Side-chain replacements in a minibinder against an Oceanobacillus hydrolase

The surface that the binder covered on this Oceanobacillus hydrolase was mostly helical, with a loop and a short stretch of strand at its margins. Alanines, isoleucines and a tyrosine formed a largely nonpolar middle, bordered by acidic and basic side chains. The binder was a helical minibinder of 77 residues.

Target sequence: MTEKNHYFVVVKEREIREIPVDDNEEEFEIIADDSELSAMRELFLNMKDHANTATSFIIKDPFDDRRADREREAYERNLQKVYRKIYELGTNGTKAKIRETGIIK

Starting binder sequence: NEYEELMKKYAEIYIKKVIDGQDLSPEEREKEKKRFLFMMDTFMFKGKQTGNLEKYLEIFIEQAKKIAKKFGVDLDQ

Modelled complex:
Amino acid sequence: MTEKNHYFVVVKEREIREIPVDDNEEEFEIIADDSELSAMRELFLNMKDHANTATSFIIKDPFDDRRADREREAYERNLQKVYRKIYELGTNGTKAKIRETGIIK
Amino acid sequence: NEYEELMKKYAEIYIKKVIDGQDLSPEEREKEKKRFLFMMDTFMFKGKQTGNLEKYLEIFIEQAKKIAKKFGVDLDQ
């Protein structure tokens, strides 16, 4: 049985910190084991891949809406999964913060 | 970062002049705003990832001008 530890997720930077940093970035405290942490890191990697692919389409043809929109939508789906995971794994403070903002449905 | 702030400031100008300055339906306006802001965020992240925010600011501005021109707006003034 893997041990659960406290982590601090910075969605804007697509980063998971082991120690909180006072740098004005919004941090979401979560409690996760290694498997849960790995799943969240995979979601961030998927977001990175979709953003990079969308960048290629945008540079190549900024009016090719269909391909760029498909990648944007995939990015958004992964972003929503990140917020749902943050809520699921979050401390009571994190859960309250997410409920107040309505970031997830 | 100076280049991130410039990117955000330029995006505000684009939204005001191009998106808000067009007679678009609310649905079309939201779609164009969402597309444009995603482009900004993508270039901002790419600039951070590569350590070259200045390059991606230049690319972002270039693409914004191309899109604005097709809507009949000249961002260079």
């Amino acid at each position: 049985m893997t041990e659960k530890n406290h982590y601090f997720v910075v969605v804007k930077e697509r980063e998971i910190r082991e120690i909180p940093v006072d740098d004005n970035e919004e941090e979401f405290e979560i409690i996760a084991d290694d498997s849960e942490l790995s799943a969240m890191r995979e979601l961030f990697l998927n977001m990175k891949d979709h953003a990079n692919t969308a960048t290629s389409f945008i540079i190549k043809d900024p009016f090719d809406d269909r391909r760029a929109d498909r990648e944007r939508e995939a990015y958004e789906r992964n972003l929503q999964k990140v917020y749902r995971k943050i809520y699921e794994l979050g401390t009571n403070g994190t859960k309250a913060k997410i409920r107040e903002t309505g970031i997830i449905k | 970062n100076e280049y991130e702030e410039l990117m955000k400031k330029y995006a505000e100008i684009y939204i005001k002049k191009v998106i808000d300055g067009q007679d678009l339906s609310p649905e079309e306006r939201e779609k164009e705003k969402k597309r444009f802001l995603f482009m900004m965020d993508t270039f901002m992240f790419k600039g951070k990832q590569t350590g070259n925010l200045e390059k991606y600011l230049e690319i972002f501005i270039e693409q914004a001008k191309k899109i604005a021109k097709k809507f009949g707006v000249d961002l260079d003034q």

At the start, the binder's second helix laid F38, M39, T42 and F43 across the middle of the site, with salt bridges on either side from R35 and K48. Its third helix reached the target's I59 and the loop carrying P62 and F63. All structures here, and every gain, loss or lack of change, were computational estimates rather than measurements.

1. Replacing F38→W and F43→N, both in the second helix, gave a predicted loss. F38 had rested against target A54, R72 and Y75, and F43 against target T55 and I59. The new design could not be placed reliably on the target. Tryptophan may have been too bulky, or asparagine too small and polar to cover an isoleucine, but the two effects could not be separated.

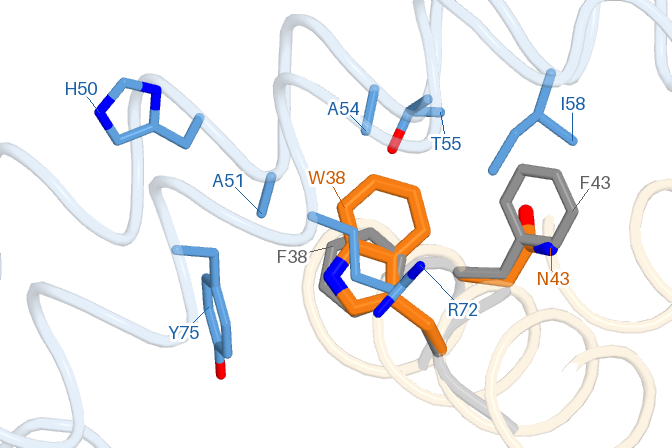
Binder F38→W and F43→N laid onto the earlier pose near target A54, T55, R72 and Y75, with old side chains in gray, new ones in orange and target residues in blue. Only one of the repeated predictions is pictured each time, with dashes for its possible hydrogen bonds; the description keeps to bonds found in a majority of the models.

2. With F38→Y and I59→V, the binder was less likely to bind, by the model. Its position became uncertain, so no new contacts could be read. Tyrosine added a hydroxyl to the ring lying against target A54, R72 and Y75, while valine shortened the third-helix side chain that met the target's own I59. Either could have been responsible.

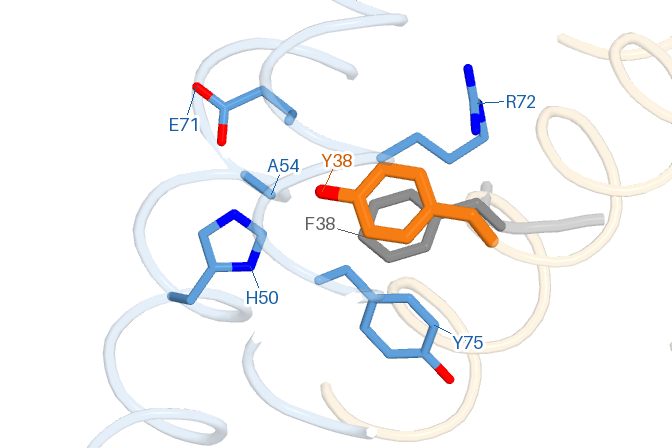
Binder F38→Y near target H50, A54, E71, R72 and Y75.

3. F38→E alone produced a predicted loss. No dependable binding arrangement emerged. Glutamate could in principle have paired with target R72, but it lacked the broad, flat face that phenylalanine had presented to A54, R72 and Y75. This suggested that an aromatic ring suited the spot better than a complementary charge.

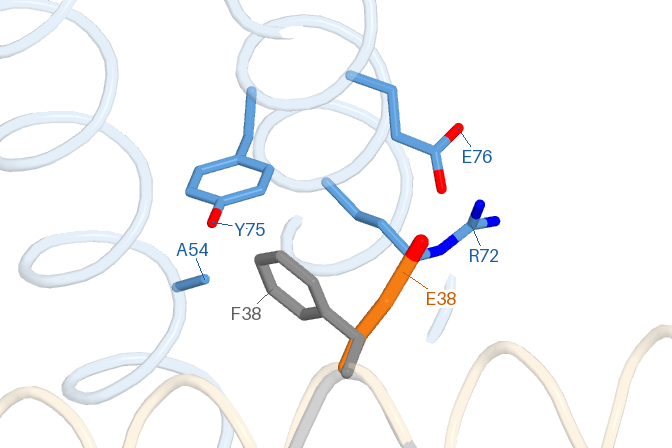
Binder F38→E laid onto the earlier pose near target A54, R72, Y75 and E76.

4. The pair M39→L and K48→P left the binder less likely to bind, by the model. M39 had touched target I58, and binder K48 had formed a salt bridge with target E13; the variant had no trustworthy placement. Proline removed the charge and has no backbone NH for helical hydrogen bonding, making it a plausible cause, although branched leucine might also have fitted poorly.

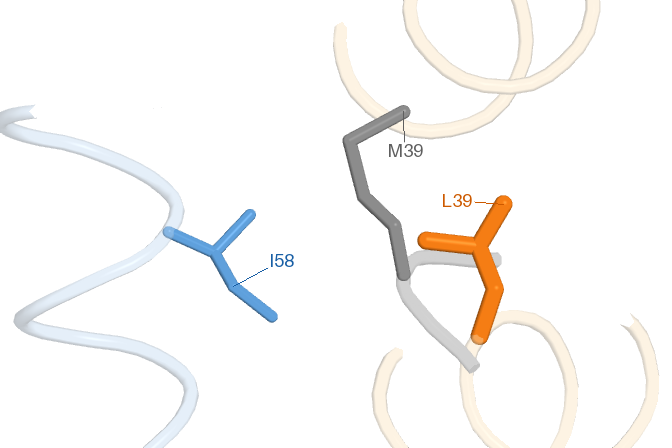
Binder M39→L beside target I58.

5. E32→F with T42→L made no appreciable predicted difference. Position 32 had no persistent contact with the target in either form. T42 had touched target A51 and T55, whereas leucine touched A51 and A54. Binder F38 gave up A54 and picked up E71, and R35 reached A68. The larger side chain at 42 seemed to redistribute contacts without improving the fit, and the starting design was kept.

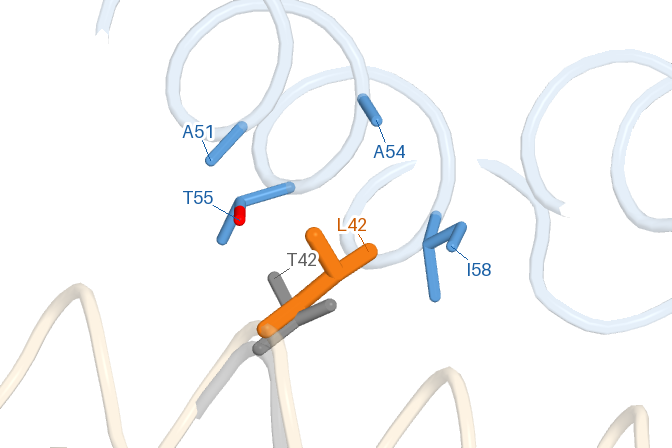
Binder T42→L among target A51, A54, T55 and I58.

6. For F45→L and K70→M, the predicted outcome was about even. The binder, however, sat differently on the target. F45 had lain against target R14, but leucine found no lasting partner. Position 70, formerly beside target F63, now touched A51, A54, R72 and Y75 and hydrogen-bonded through its backbone to R14 and Y75. With the whole pose changed, this said little about either replacement in the original arrangement, and neither was retained.

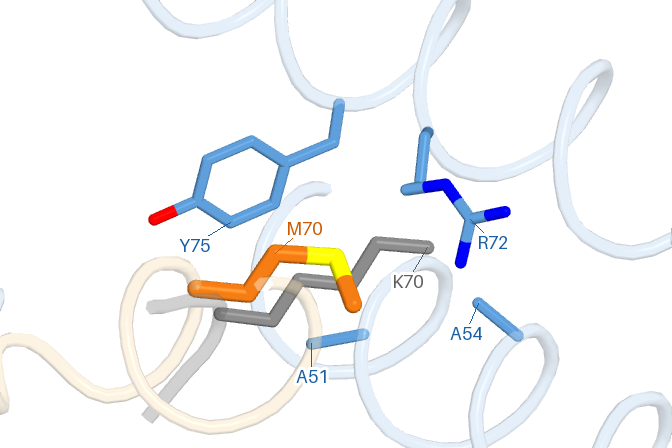
Binder K70→M near target A51, A54, R72 and Y75, with the old binder laid onto the new pose.

7. The replacement I67→Q, in the third helix, brought a predicted loss. Isoleucine had sat against P62 in the target's loop, and with glutamine the complex was no longer modelled with confidence. A neutral amide probably offered too little nonpolar surface for the proline ring, and no charge that could earn a salt bridge in exchange.

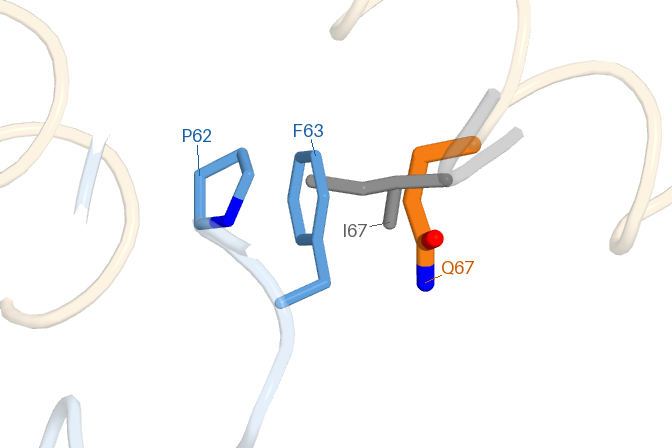
Binder I67→Q beside target P62 and F63.

8. A design carrying K31→Q and F45→E was less likely to bind, by the model. K31 had only grazed target D69, while F45 had leaned on R14 in the target's strand. No reliable pose remained. Glutamate might have paired with R14, but it sacrificed nonpolar surface and put a negative charge near target E13. Removing the positive charge near D69 could also have contributed.

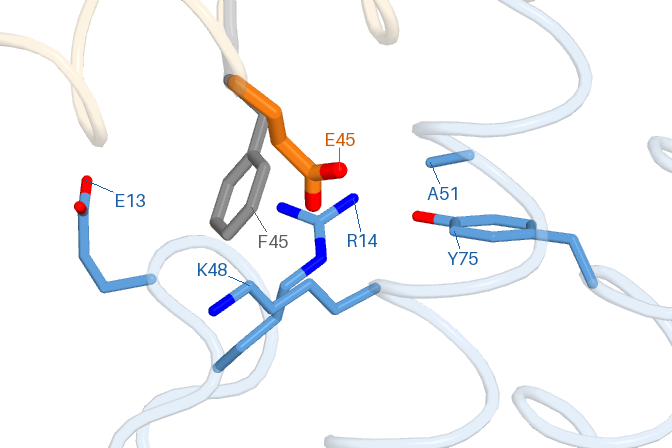
Binder F45→E laid onto the earlier pose near target E13, R14, K48, A51 and Y75.

9. Together, D20→V in the first helix and A64→K in the third gave a predicted loss. Neither original residue had kept up a contact with the target, yet the variant's placement was uncertain. The contacts did not explain this result; an effect on the binder's own fold was one possibility.

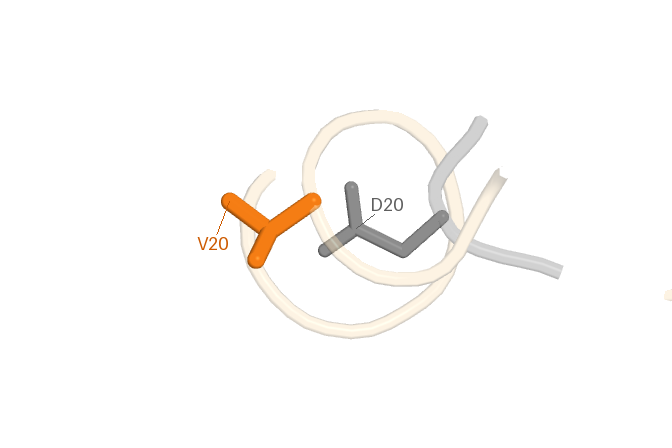
Binder D20→V, with no target residue close enough to be drawn.

10. After F43→G and K46→L, the binder was less likely to bind, by the model. F43 had covered target T55 and I59, and K46 had just brushed N52. The variant found no convincing position. Glycine removed the side chain and tends to destabilize helices. Both designs lacking F43 had lost ground, which hinted that the ring mattered, though each carried a second replacement.

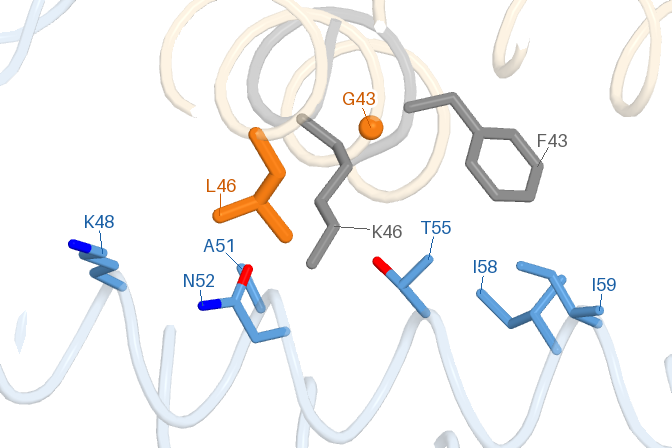
Binder F43→G and K46→L laid onto the earlier pose near target N52, T55, I58 and I59.

11. Combining F38→Y with Q63→L gave a predicted gain. Tyrosine kept the ring's contacts with target R72 and Y75, exchanged A54 for E71, and hydrogen-bonded to H50. In the third helix, Q63 had only skimmed target I58, I59 and P62, whereas leucine settled against I59 and P62, a sensible match for those nonpolar residues. Binder F45 also reached target A51. Tyrosine was evidently acceptable in this setting, which cast suspicion on I59→V in design 2, but its share of the gain was unknown. This became the best design so far.

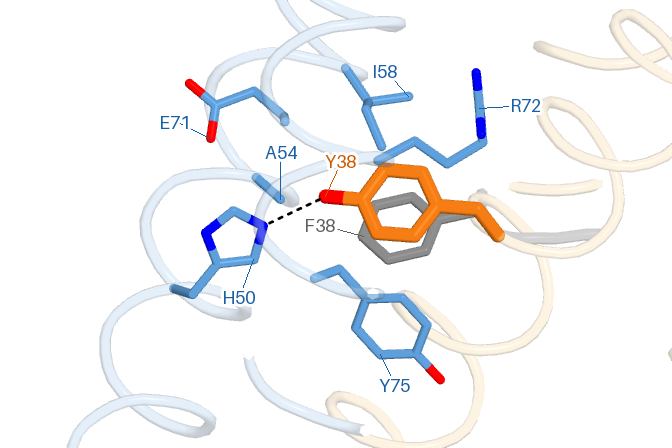
Binder F38→Y among target H50, A54, E71, R72 and Y75.

12. Adding Q49→E and I67→R made the binder more likely to bind, by the model. Q49 had been at the fringe of target K48 and N52; glutamate lay against that lysine and formed a salt bridge with it. I67, by now only glancing off target F63, gave way to an arginine that rested on F63, hydrogen-bonded to the P62 backbone and paired with D65. Its length and charge plausibly supplied what glutamine had lacked. Binder T42 also gained target I58, while binder K31 lost a salt bridge to D69 and binder D41 lost its links to R14 and Y75. Both replacements were carried forward, their separate effects unresolved.

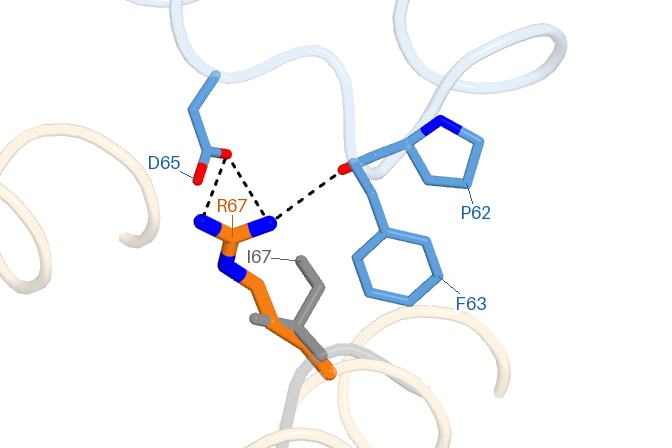
Binder I67→R beside target P62, F63 and D65.

13. R35→K, in the second helix, caused a large predicted loss relative to design 12. Arginine had lain along target D65 and formed salt bridges with both D65 and D69. Lysine preserved the charge, yet the binder could no longer be positioned reliably. The likely difference was arginine's longer reach and broad guanidinium group, which can donate hydrogen bonds in several directions.

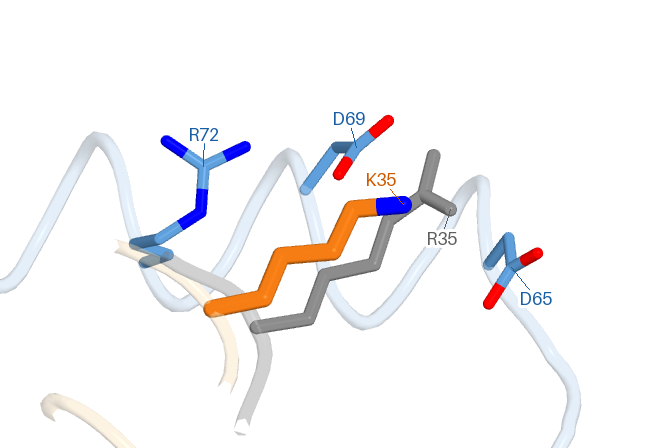
Binder R35→K near target D65, D69 and R72.

14. With R35→E, the binder was far less likely to bind, by the model. Again there was no credible pose. Glutamate could not make the salt bridges to target D65 and D69 and would be expected to repel both. Taken with the lysine result, this pointed to a need for arginine's shape as well as its charge.

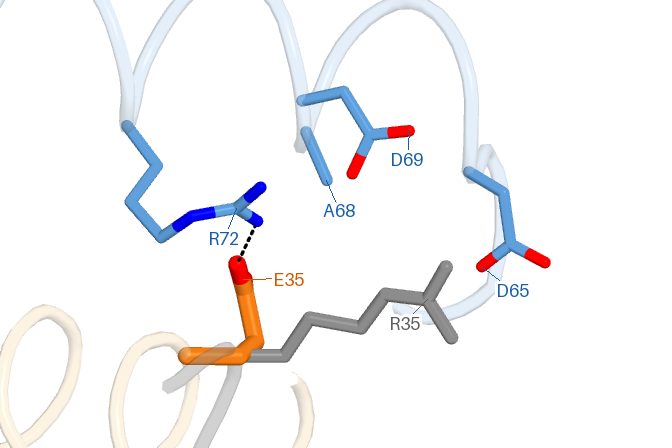
Binder R35→E near target D65, A68, D69 and R72.

15. M39→F and T42→V yielded a predicted gain over design 12. Phenylalanine kept methionine's contact with target I58 and extended to A68. Valine touched A54, T55 and I58, just as threonine had, but with a methyl in place of the hydroxyl. Binder L63 also reached target I58. Fuller nonpolar coverage of the middle of the site was a reasonable explanation, though neither replacement was tested alone. The pair was kept in the new best design so far.

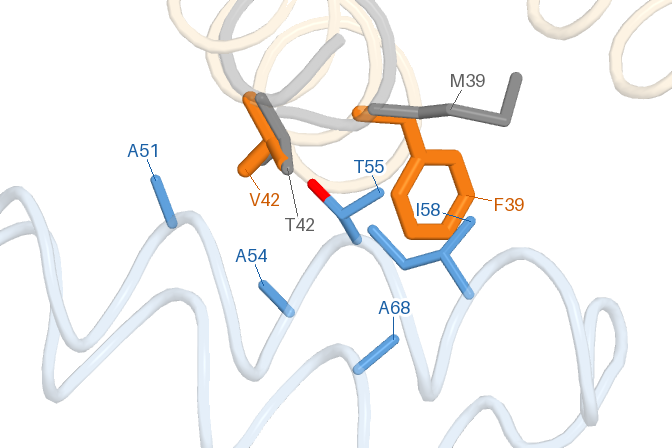
Binder M39→F and T42→V among target A51, A54, T55, I58 and A68.

16. The replacement K48→N left the prediction essentially unchanged. The binder's lysine had lain against target E13 and formed a salt bridge with it, while asparagine merely brushed K12. Binder E4 gained a salt bridge with target K12, perhaps compensating. The E13 pairing thus appeared dispensable here, suggesting that design 4 had suffered from more than a missing charge. Lysine was retained.

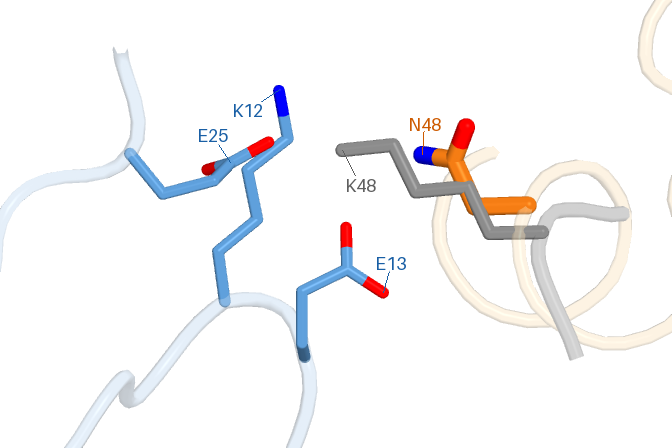
Binder K48→N near target K12, E13 and E25.

17. K46→Y with K66→M gave neither a predicted gain nor a loss. Tyrosine preserved lysine's hydrogen bond to target N52 and added close contact with N52 and T55. Methionine lay against target P62 and F63, where K66 had only grazed F63. Binder Y56 also reached T55, while binder E4 came near the like-charged target E13. The added contacts brought no evident benefit, and design 15 remained the best design so far.

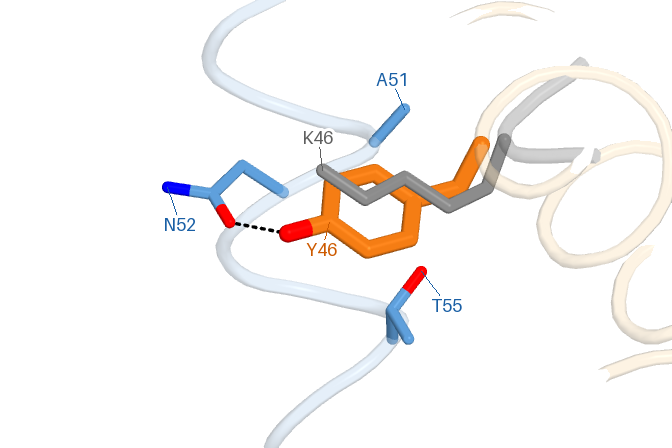
Binder K46→Y beside target A51, N52 and T55.

18. F45→M alone made the binder more likely to bind, by the model. Phenylalanine had touched target R14, K48 and A51. Methionine kept R14 and A51, left K48, and reached M47 and Y75. Binder D41 also settled against Y75, and V42 shifted from I58 to A51, although E4 approached the like-charged E13. A flexible, unbranched, nonpolar chain probably followed this surface better than a rigid ring. The replacement was kept.

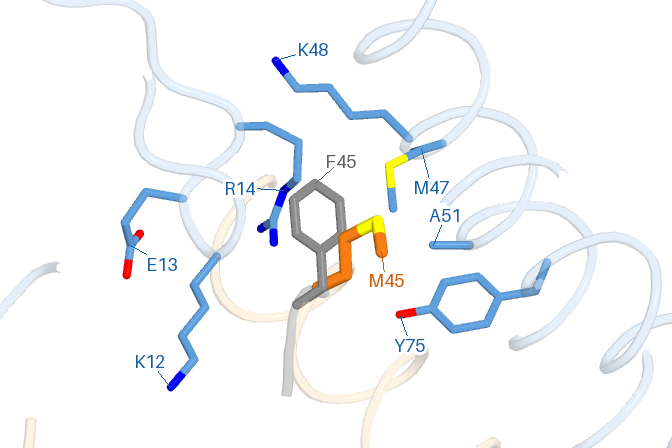
Binder F45→M among target R14, M47, K48, A51 and Y75.

Design 18 was the best overall, a large predicted gain over the start with a confidently modelled interface. It carried F38→Y, M39→F, T42→V, F45→M, Q49→E, Q63→L and I67→R.

Final binder sequence: NEYEELMKKYAEIYIKKVIDGQDLSPEEREKEKKRFLYFMDVFMMKGKETGNLEKYLEIFIELAKKRAKKFGVDLDQ

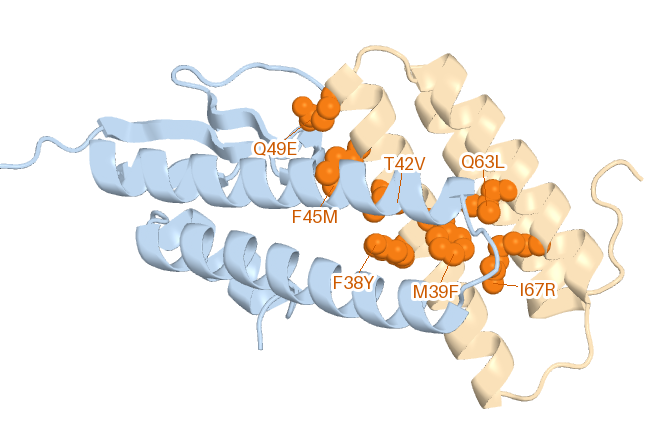
The whole final complex, with the target in pale blue, the binder in pale orange and side chains that differ from the start as orange spheres.

For this target, the predictions favored a nonpolar center built on the binder's second helix. That meant an aromatic ring at 38, with tyrosine able to reach target H50; phenylalanines at 39 and 43 over target I58 and I59; a compact valine at 42; and a flexible methionine at 45 between target R14, M47, A51 and Y75. From the third helix, binder I59 and L63 extended this cover toward target P62. At the borders, the predictions favored arginine at 35 for target D65 and D69, arginine at 67 for the loop and D65, and glutamate at 49 for target K48. Single replacements supported R35, M45 and a ring at 38 most directly; the other preferences rested largely on paired changes.

The predictions disfavored lysine or glutamate at 35, glutamate at 38 and glutamine at 67. Less certainly, they argued against small or polar residues at 43, glutamate at 45, proline at 48 and a shorter side chain at 59. Bulkier residues at 46 and 66 added contact without a predicted gain.